The target is Group-specific protein.

Target sequence: MELVYKISYHRMQDHYLPKLVQAIRLVSEEDLWKKETSVNSIGGIVLHICEHLQRNTRRYKDPNTVFENGIEEYFPVKQISSEALLKTVEEIFDEWGKAYIQVWEEKRHIDLQSLLHLVEHTSYHLGQVVDRTKCIEGQQFNFCQNGINEKNLRTRVETSNF

Starting binder sequence: GDDDEEEEEEAMIYLQELKDFAMFQFASASPKERKKIIADFEKELEKLKAENEGFTDEMKEYGDMFIKFMKNQ

Predicted structure:
Amino acid sequence: MELVYKISYHRMQDHYLPKLVQAIRLVSEEDLWKKETSVNSIGGIVLHICEHLQRNTRRYKDPNTVFENGIEEYFPVKQISSEALLKTVEEIFDEWGKAYIQVWEEKRHIDLQSLLHLVEHTSYHLGQVVDRTKCIEGQQFNFCQNGINEKNLRTRVETSNF
Amino acid sequence: GDDDEEEEEEAMIYLQELKDFAMFQFASASPKERKKIIADFEKELEKLKAENEGFTDEMKEYGDMFIKFMKNQ
């Protein structure tokens, strides 16, 4: 089971984060925050992902942390610049990664079900962002199409202390 | 030993690739297509279990958690 924890870290940091950054860079700031009646904005979806990571980071640092209800409806429209959003995303993923590794190094328990929910929740919403980006840009954006992704993941798992 | 660890690692990485492929299609799919994607993944998971010597009970549990996630969306 140790393998699942290492793979989960690298899926978040080395697969999902780069694709999220790429997607944000491909759309205009107007399209980033455009919201239709029944569809969340791309920026809102990105910040929703970030809120889940922030809550996990807080829980890793303080397991007794209690959060407000309503995260499932939290898709804000902030209309900040693409650069500001990218900085926020990168900082939040970085803080999550550091907290995650610290829990592991301190040999504290990481609940597998909650970890996998975070990972799959992130990939689900990333898929929504990618789909929206494809519709706007008309370009091929492959969620899994790097011909060496499996090799890169294997190499990182095999050569990393974490 | 090292051969057993390598076989488990290969099975888990393949399972991750199956999951990412399924999720890429699932996230933007209609409810009807989502049912088909889930059913297809269930078949691939059973095939992996039957055919891959590195497949473990823990990997089955992991795949089942992913199926549950998809069904709850």

Every structure and binding outcome described here is a computed prediction, not a measurement.

What is the predicted binding outcome of p.Glu58Asp, in the binder's third helix? A reduction, so the starting design remains the incumbent. Both glutamate and the shorter aspartate rest against target Met1, while binder Gln16 loses its packing against target Arg11. The contacts at the edited position do not explain the drop.

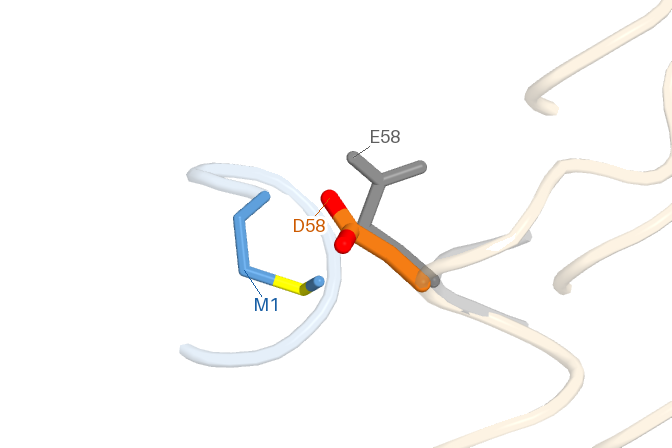
The edit p.Glu58Asp beside target Met1, with the old side chain in gray, the new one in orange and the target in blue. Dashes in these pictures mark polar contacts in a single prediction; the text counts only contacts that most of the models share.

Does p.Phe26Arg, in the binder's first helix, strengthen predicted binding? No, it gets far weaker. The phenylalanine lies against target Tyr124, whereas the arginine variant cannot be placed on the target with confidence. A flexible, charged side chain is probably a poor substitute for contact between two aromatic rings.

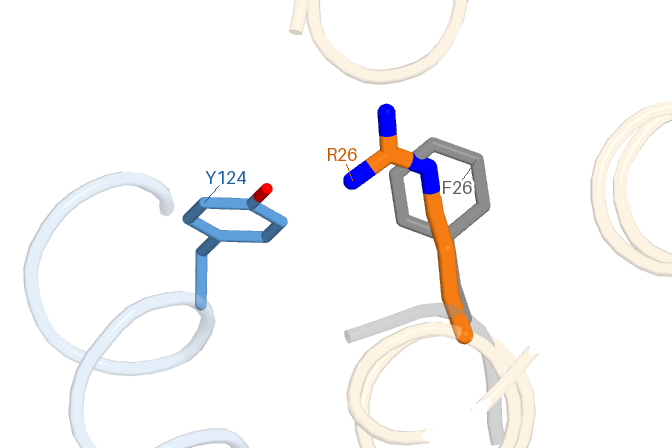
The edit p.Phe26Arg near target Tyr124, overlaid on the earlier pose.

In what direction, if any, would p.Phe69Ala in the third helix move predicted binding? Sharply downward. Binder Phe69 sits against target His117, Glu120, His121 and Tyr124, and with alanine no reliable binding arrangement emerges. A methyl group presumably leaves most of that surface uncovered.

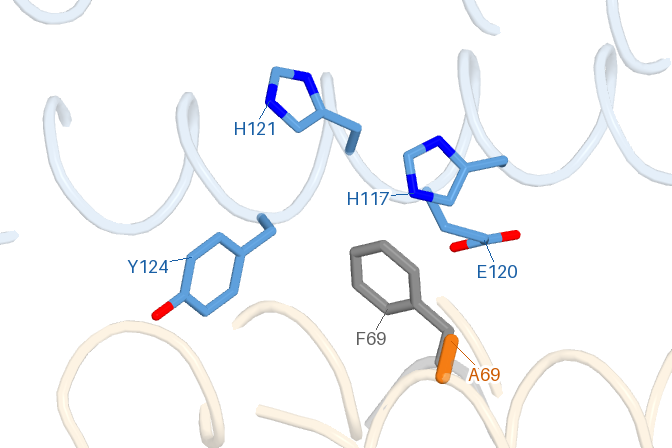
The edit p.Phe69Ala with target His117, Glu120, His121 and Tyr124, overlaid on the earlier pose.

What is the expected outcome of p.Phe69Met at the same position? A large reduction in predicted binding. Methionine keeps much of the hydrophobic bulk, yet the binder's placement is again uncertain. Together with the alanine variant, this suggests that the target's histidine and tyrosine rings favor a flat, rigid aromatic partner.

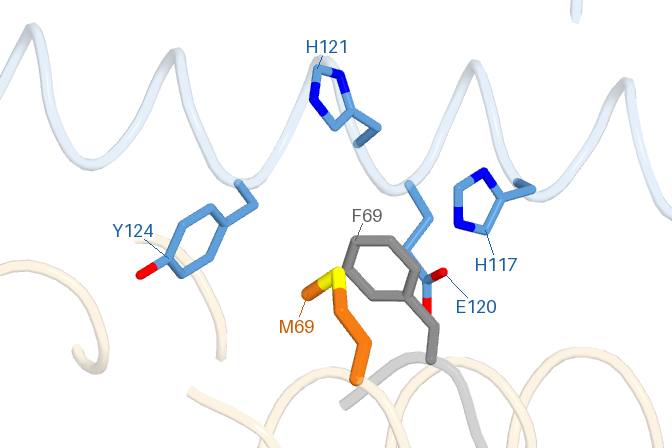
The edit p.Phe69Met among target His117, Glu120, His121 and Tyr124.

Does p.Glu17Lys, in the first helix, strengthen modelled binding? No, it stays about the same, and the edit is not kept. The binder's glutamate only grazes target Glu150, and lysine makes no consistent contact. Reversing the charge near an acidic residue could offer a salt bridge, but none appears.

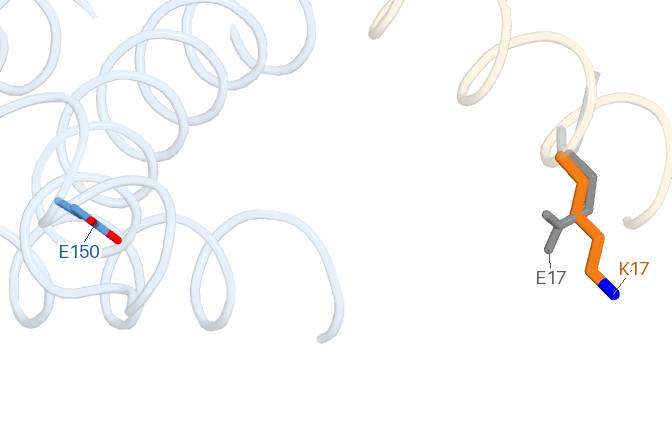
The edit p.Glu17Lys near target Glu150.

In what direction, if any, would p.Glu9Asp in the first helix move predicted binding? Upward, and this variant becomes the incumbent. Binder Glu9 touches target Leu3 and forms a salt bridge with target Arg154, but also lies near the like charge of target Glu158. Aspartate keeps only the Leu3 contact. The binder shifts, bringing its Met12, Ile13 and Tyr62 against target Met1, Leu3 and Leu112, respectively, while its Gln16 stops packing against target Arg11. Less repulsion and more hydrophobic contact may outweigh the lost salt bridge.

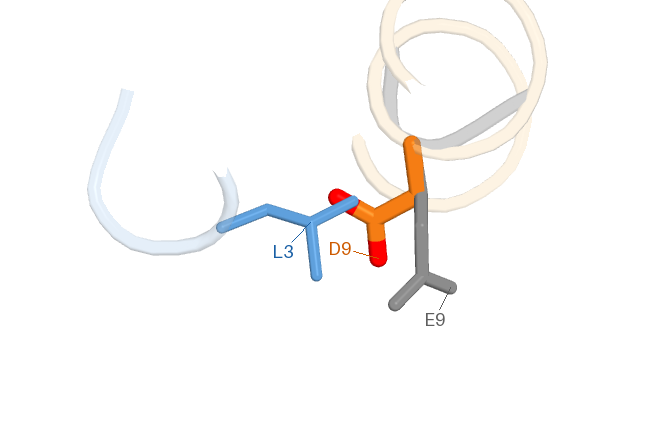
The edit p.Glu9Asp beside target Leu3, with the old binder overlaid on the new pose.

What is the computed binding outcome of p.Met23Leu, in the first helix? A large reduction. Methionine reaches target Ser123 and Tyr124, whereas leucine meets target Glu120 instead. Binder Tyr62 also loses target Val4, and binder Met65 loses target Leu116. Although similarly hydrophobic, branched leucine seems unable to fit where the slender methionine does.

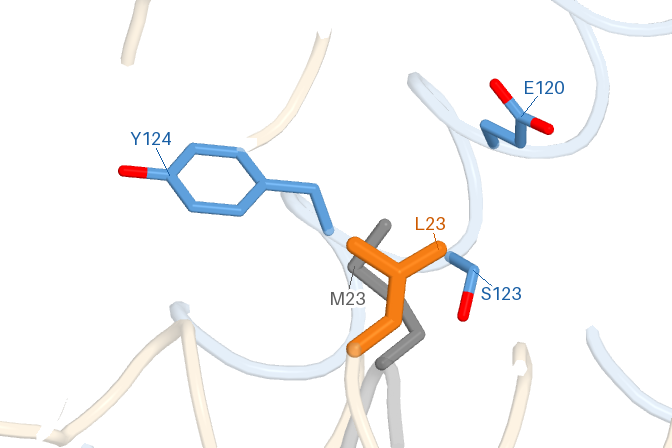
The edit p.Met23Leu with target Glu120, Ser123 and Tyr124.

Does p.Ile13Val, in the first helix, strengthen predicted binding? No, it is about the same, and isoleucine stays. Binder Ile13 rests on target Leu3, while valine only brushes target Leu3 and Ile7. Removing a single carbon loosens the contact, apparently at little cost.

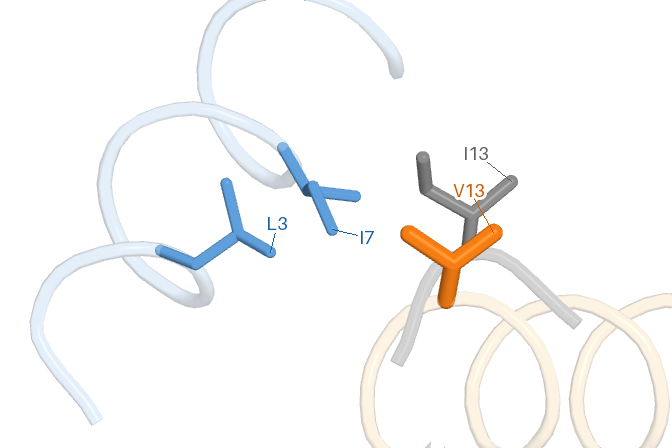
The edit p.Ile13Val beside target Leu3 and Ile7.

In what direction, if any, would p.Asp2Glu move modelled binding? It stays put, as does the incumbent. This position at the start of the binder's first helix has no lasting contact with the target in either form, so lengthening the acid probably changes little that matters.

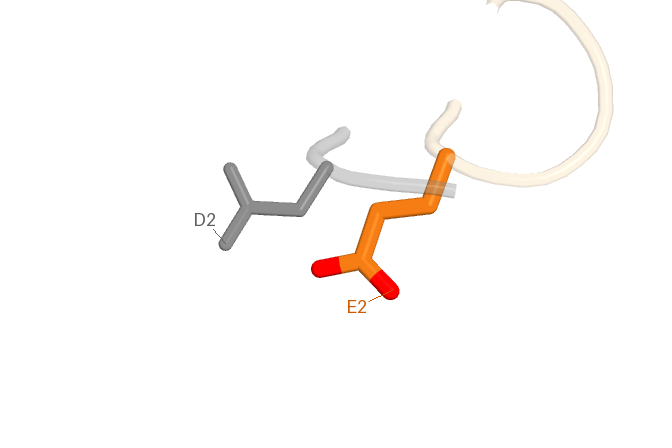
The edit p.Asp2Glu, with no target residue close enough to draw.

What is the predicted binding outcome of p.Lys19Ala, in the first helix? An improvement, and the edit joins p.Glu9Asp in the incumbent. Lysine lies against target Glu120 and forms a salt bridge with it, but also sits near the positive target Arg11. Alanine hardly reaches Glu120, which now accepts a hydrogen bond from binder Tyr62. Binder Met65 gains contact with target Leu112, while binder Met12 and Phe69 lose target Met1 and Tyr124, respectively. Removing the lysine plausibly relieves repulsion and frees Glu120 for the tyrosine.

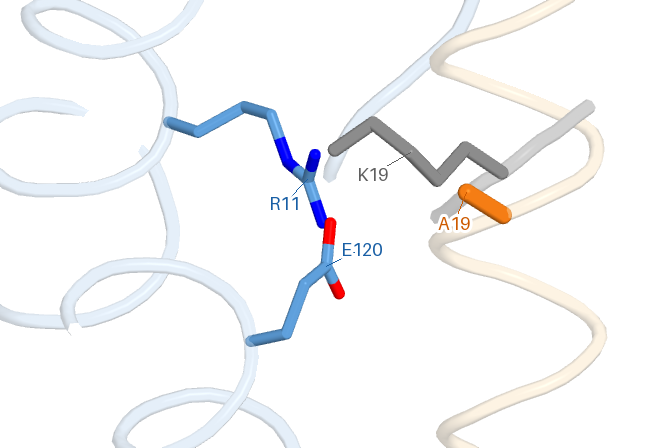
The edit p.Lys19Ala with target Arg11 and Glu120.

Does p.Ser28Gly, late in the first helix, strengthen computed binding? No, it gets weaker. Serine sits against target Asp131, which glycine scarcely touches. The cost may come from losing that small contact, from glycine's tendency to loosen a helix, or from both.

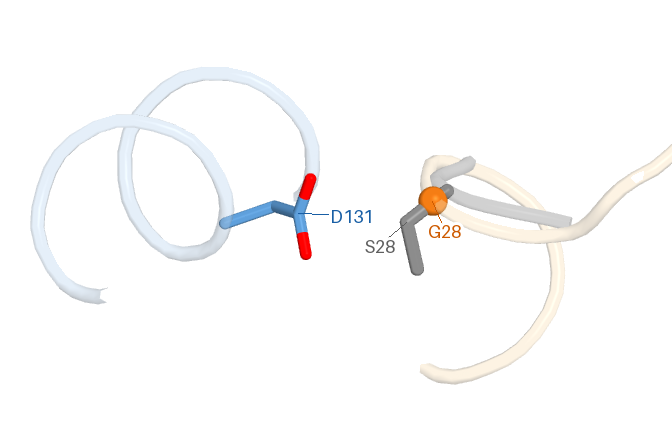
The edit p.Ser28Gly beside target Asp131.

In what direction, if any, would p.Tyr62His in the third helix move predicted binding? Far downward. Tyrosine contacts target Val4, Leu112 and Leu116 and hydrogen bonds to target Arg11 and Glu120. Histidine keeps Leu116 and the Glu120 bond and adds a bond to target Gln113, but gives up the rest. The first helix also rearranges, gaining contacts with target Met1 and Arg154 while losing some with target Leu3 and Ile7. The smaller, more polar ring probably cannot serve the hydrophobic patch and both charged residues at once.

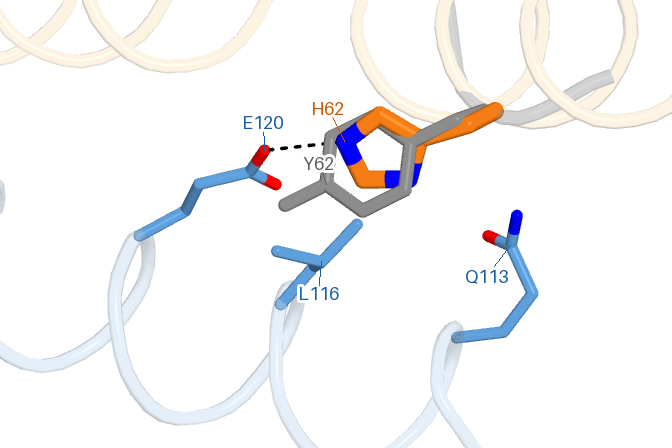
The edit p.Tyr62His with target Gln113, Leu116 and Glu120, the old binder overlaid on the new pose.

What is the modelled binding outcome of p.Glu58Tyr, in the third helix? A large reduction. Glutamate rests on target Met1, whereas tyrosine lies against target Leu112 and hydrogen bonds to the backbone of target Gln113. The first helix gains contacts with target Met1 and Arg154, but binder Met12 leaves target Leu3, and binder Gln16 loses both target Ile7 and its hydrogen bond to target Arg11. The bulky ring seems to win its new contacts at the expense of more useful ones.

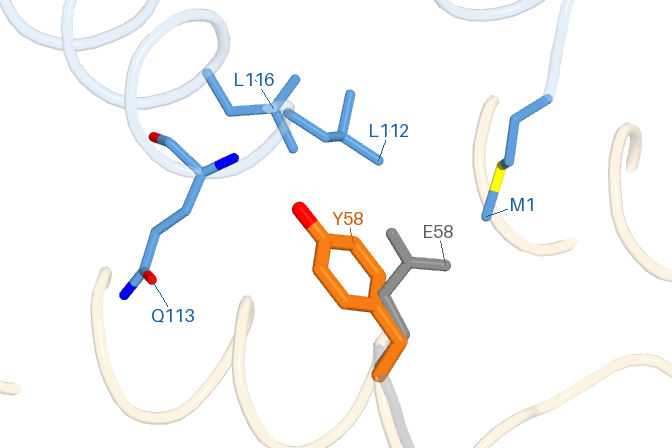
The edit p.Glu58Tyr with target Met1, Leu112, Gln113 and Leu116, the old binder overlaid on the new pose.

Does p.Glu53Pro, in a binder loop, strengthen predicted binding? No, it stays about the same, and the incumbent is unchanged. Neither residue holds a contact with the target, and the loop appears to tolerate proline's restricted backbone.

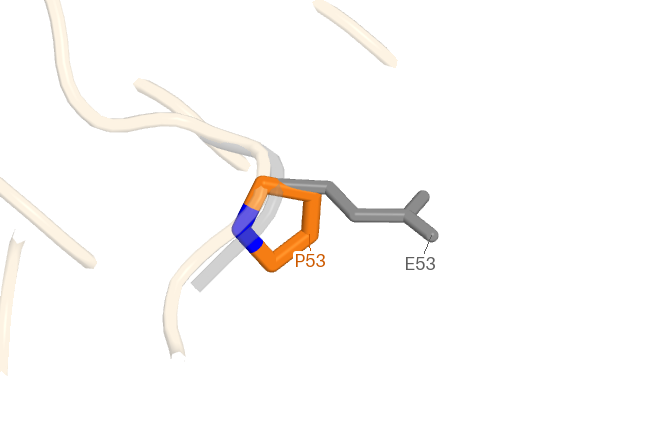
The edit p.Glu53Pro, with no target residue near enough to show.

In what direction, if any, would p.Phe24Val in the first helix move computed binding? Downward. Both side chains touch target Phe143. Binder Glu61 and Phe69 pick up target Leu112 and Tyr124, respectively, while binder Tyr62 loses target Val4. Valine likely offers Phe143 less surface than an aromatic ring does, and it is also less suited to a helix.

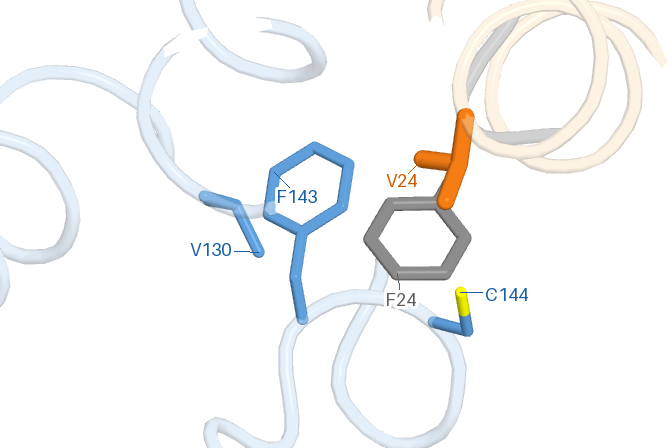
The edit p.Phe24Val with target Val130, Phe143 and Cys144.

What is the predicted binding outcome of p.Glu17Ala, in the first helix? A reduction. Binder Glu17 lies near the like charge of target Glu150, and alanine replaces that pairing with simple packing against the same residue. The contacts do not explain the decline. Since lysine brings no gain here either, a nearby like charge is not always worth removing.

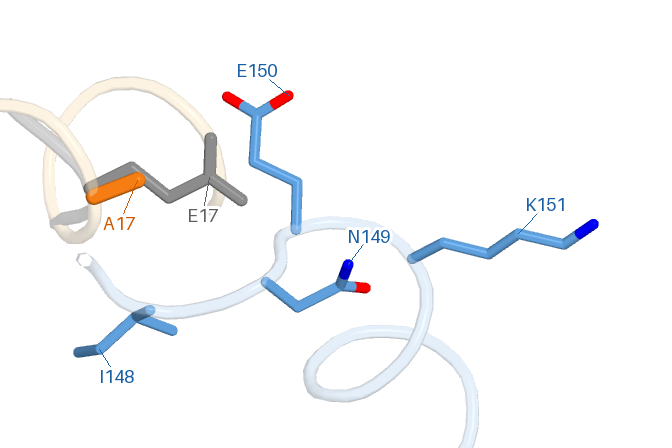
The edit p.Glu17Ala with target Ile148, Asn149, Glu150 and Lys151.

Does p.Met23Ser, in the first helix, strengthen modelled binding? No, it gets much weaker. Methionine's packing against target Ser123 and Tyr124 gives way to hydrogen bonds with the backbone of target Glu120 and Tyr124. Binder Asp20 and Ala27 gain contacts nearby, but binder Met12, Tyr62 and Met65 lose target Leu3, Val4 and Leu112, respectively. As with leucine, the result suggests that methionine's length and shape help seat the wider interface.

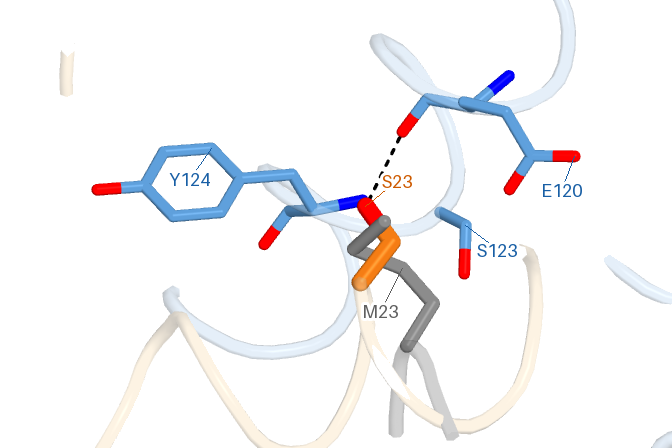
The edit p.Met23Ser with target Glu120, Ser123 and Tyr124.

In what direction, if any, would p.Gln73His at the binder's C terminus move predicted binding? Neither way to any real degree, so glutamine stays. Both residues lean on target Tyr124, which suggests that either can supply this contact at the end of the chain.

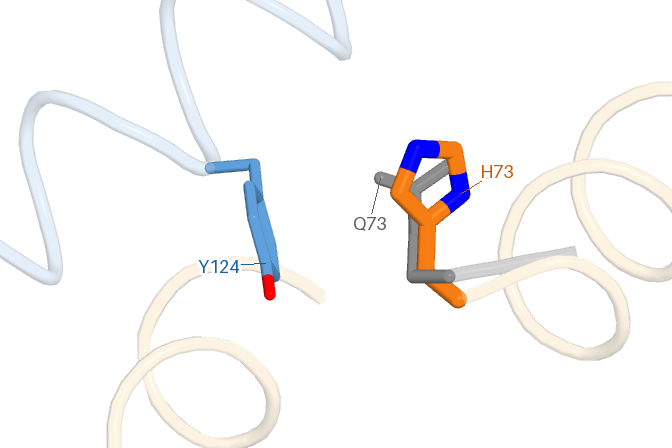
The edit p.Gln73His beside target Tyr124.

What is the computed binding outcome of p.Ile13Ala, in the first helix? A large reduction. In this incumbent, isoleucine spans target Leu3, Glu150 and Arg154, while alanine reaches only Leu3. Binder Asp9 and Glu10 gain contacts with target Met1 and Arg154, respectively, but binder Met12 loses Leu3, and binder Gln16 loses target Ile7 and its bond to target Arg11. Given that valine is tolerated in an earlier incumbent, the position seems to need a minimum of hydrophobic bulk.

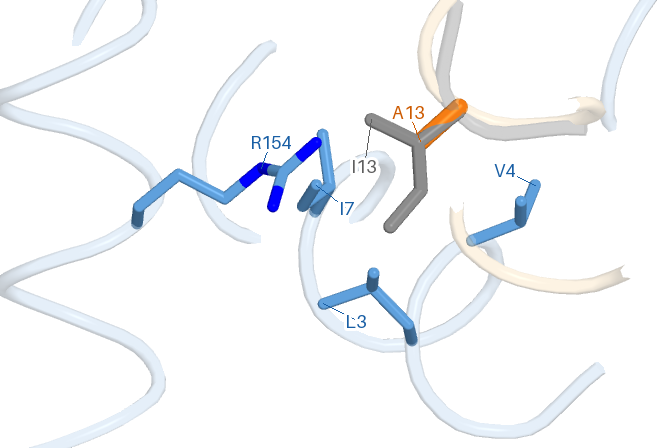
The edit p.Ile13Ala with target Leu3, Val4, Ile7 and Arg154, the old binder overlaid on the new pose.

The best design overall is p.Glu9Asp/p.Lys19Ala, which is predicted to bind far better than the starting design and has a confidently modelled interface.

Final binder sequence: GDDDEEEEDEAMIYLQELADFAMFQFASASPKERKKIIADFEKELEKLKAENEGFTDEMKEYGDMFIKFMKNQ

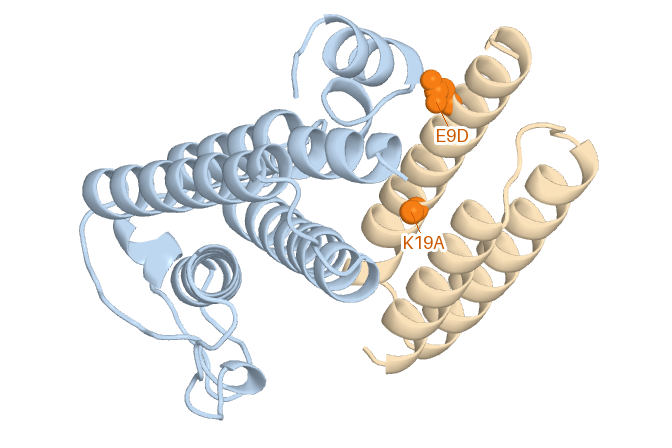
The whole final complex, with the target in pale blue, the binder in pale orange and the side chains that differ from the start as orange spheres.

The predictions favor a binder whose first and third helices present well-fitted hydrophobic side chains. Around target Tyr124, they favor an aromatic ring at binder position 26 and a long, unbranched methionine at 23. Binder Phe69 supplies the ring that covers target His117, Glu120 and His121, and binder Phe24 suits target Phe143. Binder Tyr62 combines packing against target Val4, Leu112 and Leu116 with hydrogen bonds to target Arg11 and Glu120, while binder position 13 needs the bulk of isoleucine or valine near target Leu3.

Among the remaining binder positions, the predictions prefer the shorter aspartate at 9 and a small, neutral alanine at 19, each of which gives up a salt bridge while escaping a like charge. They also support keeping binder Glu17, Ser28 and Glu58. They argue against shrinking or reshaping the main anchors, putting arginine at 26 or a bulky ring at 58, and trading hydrophobic fit for extra hydrogen bonds.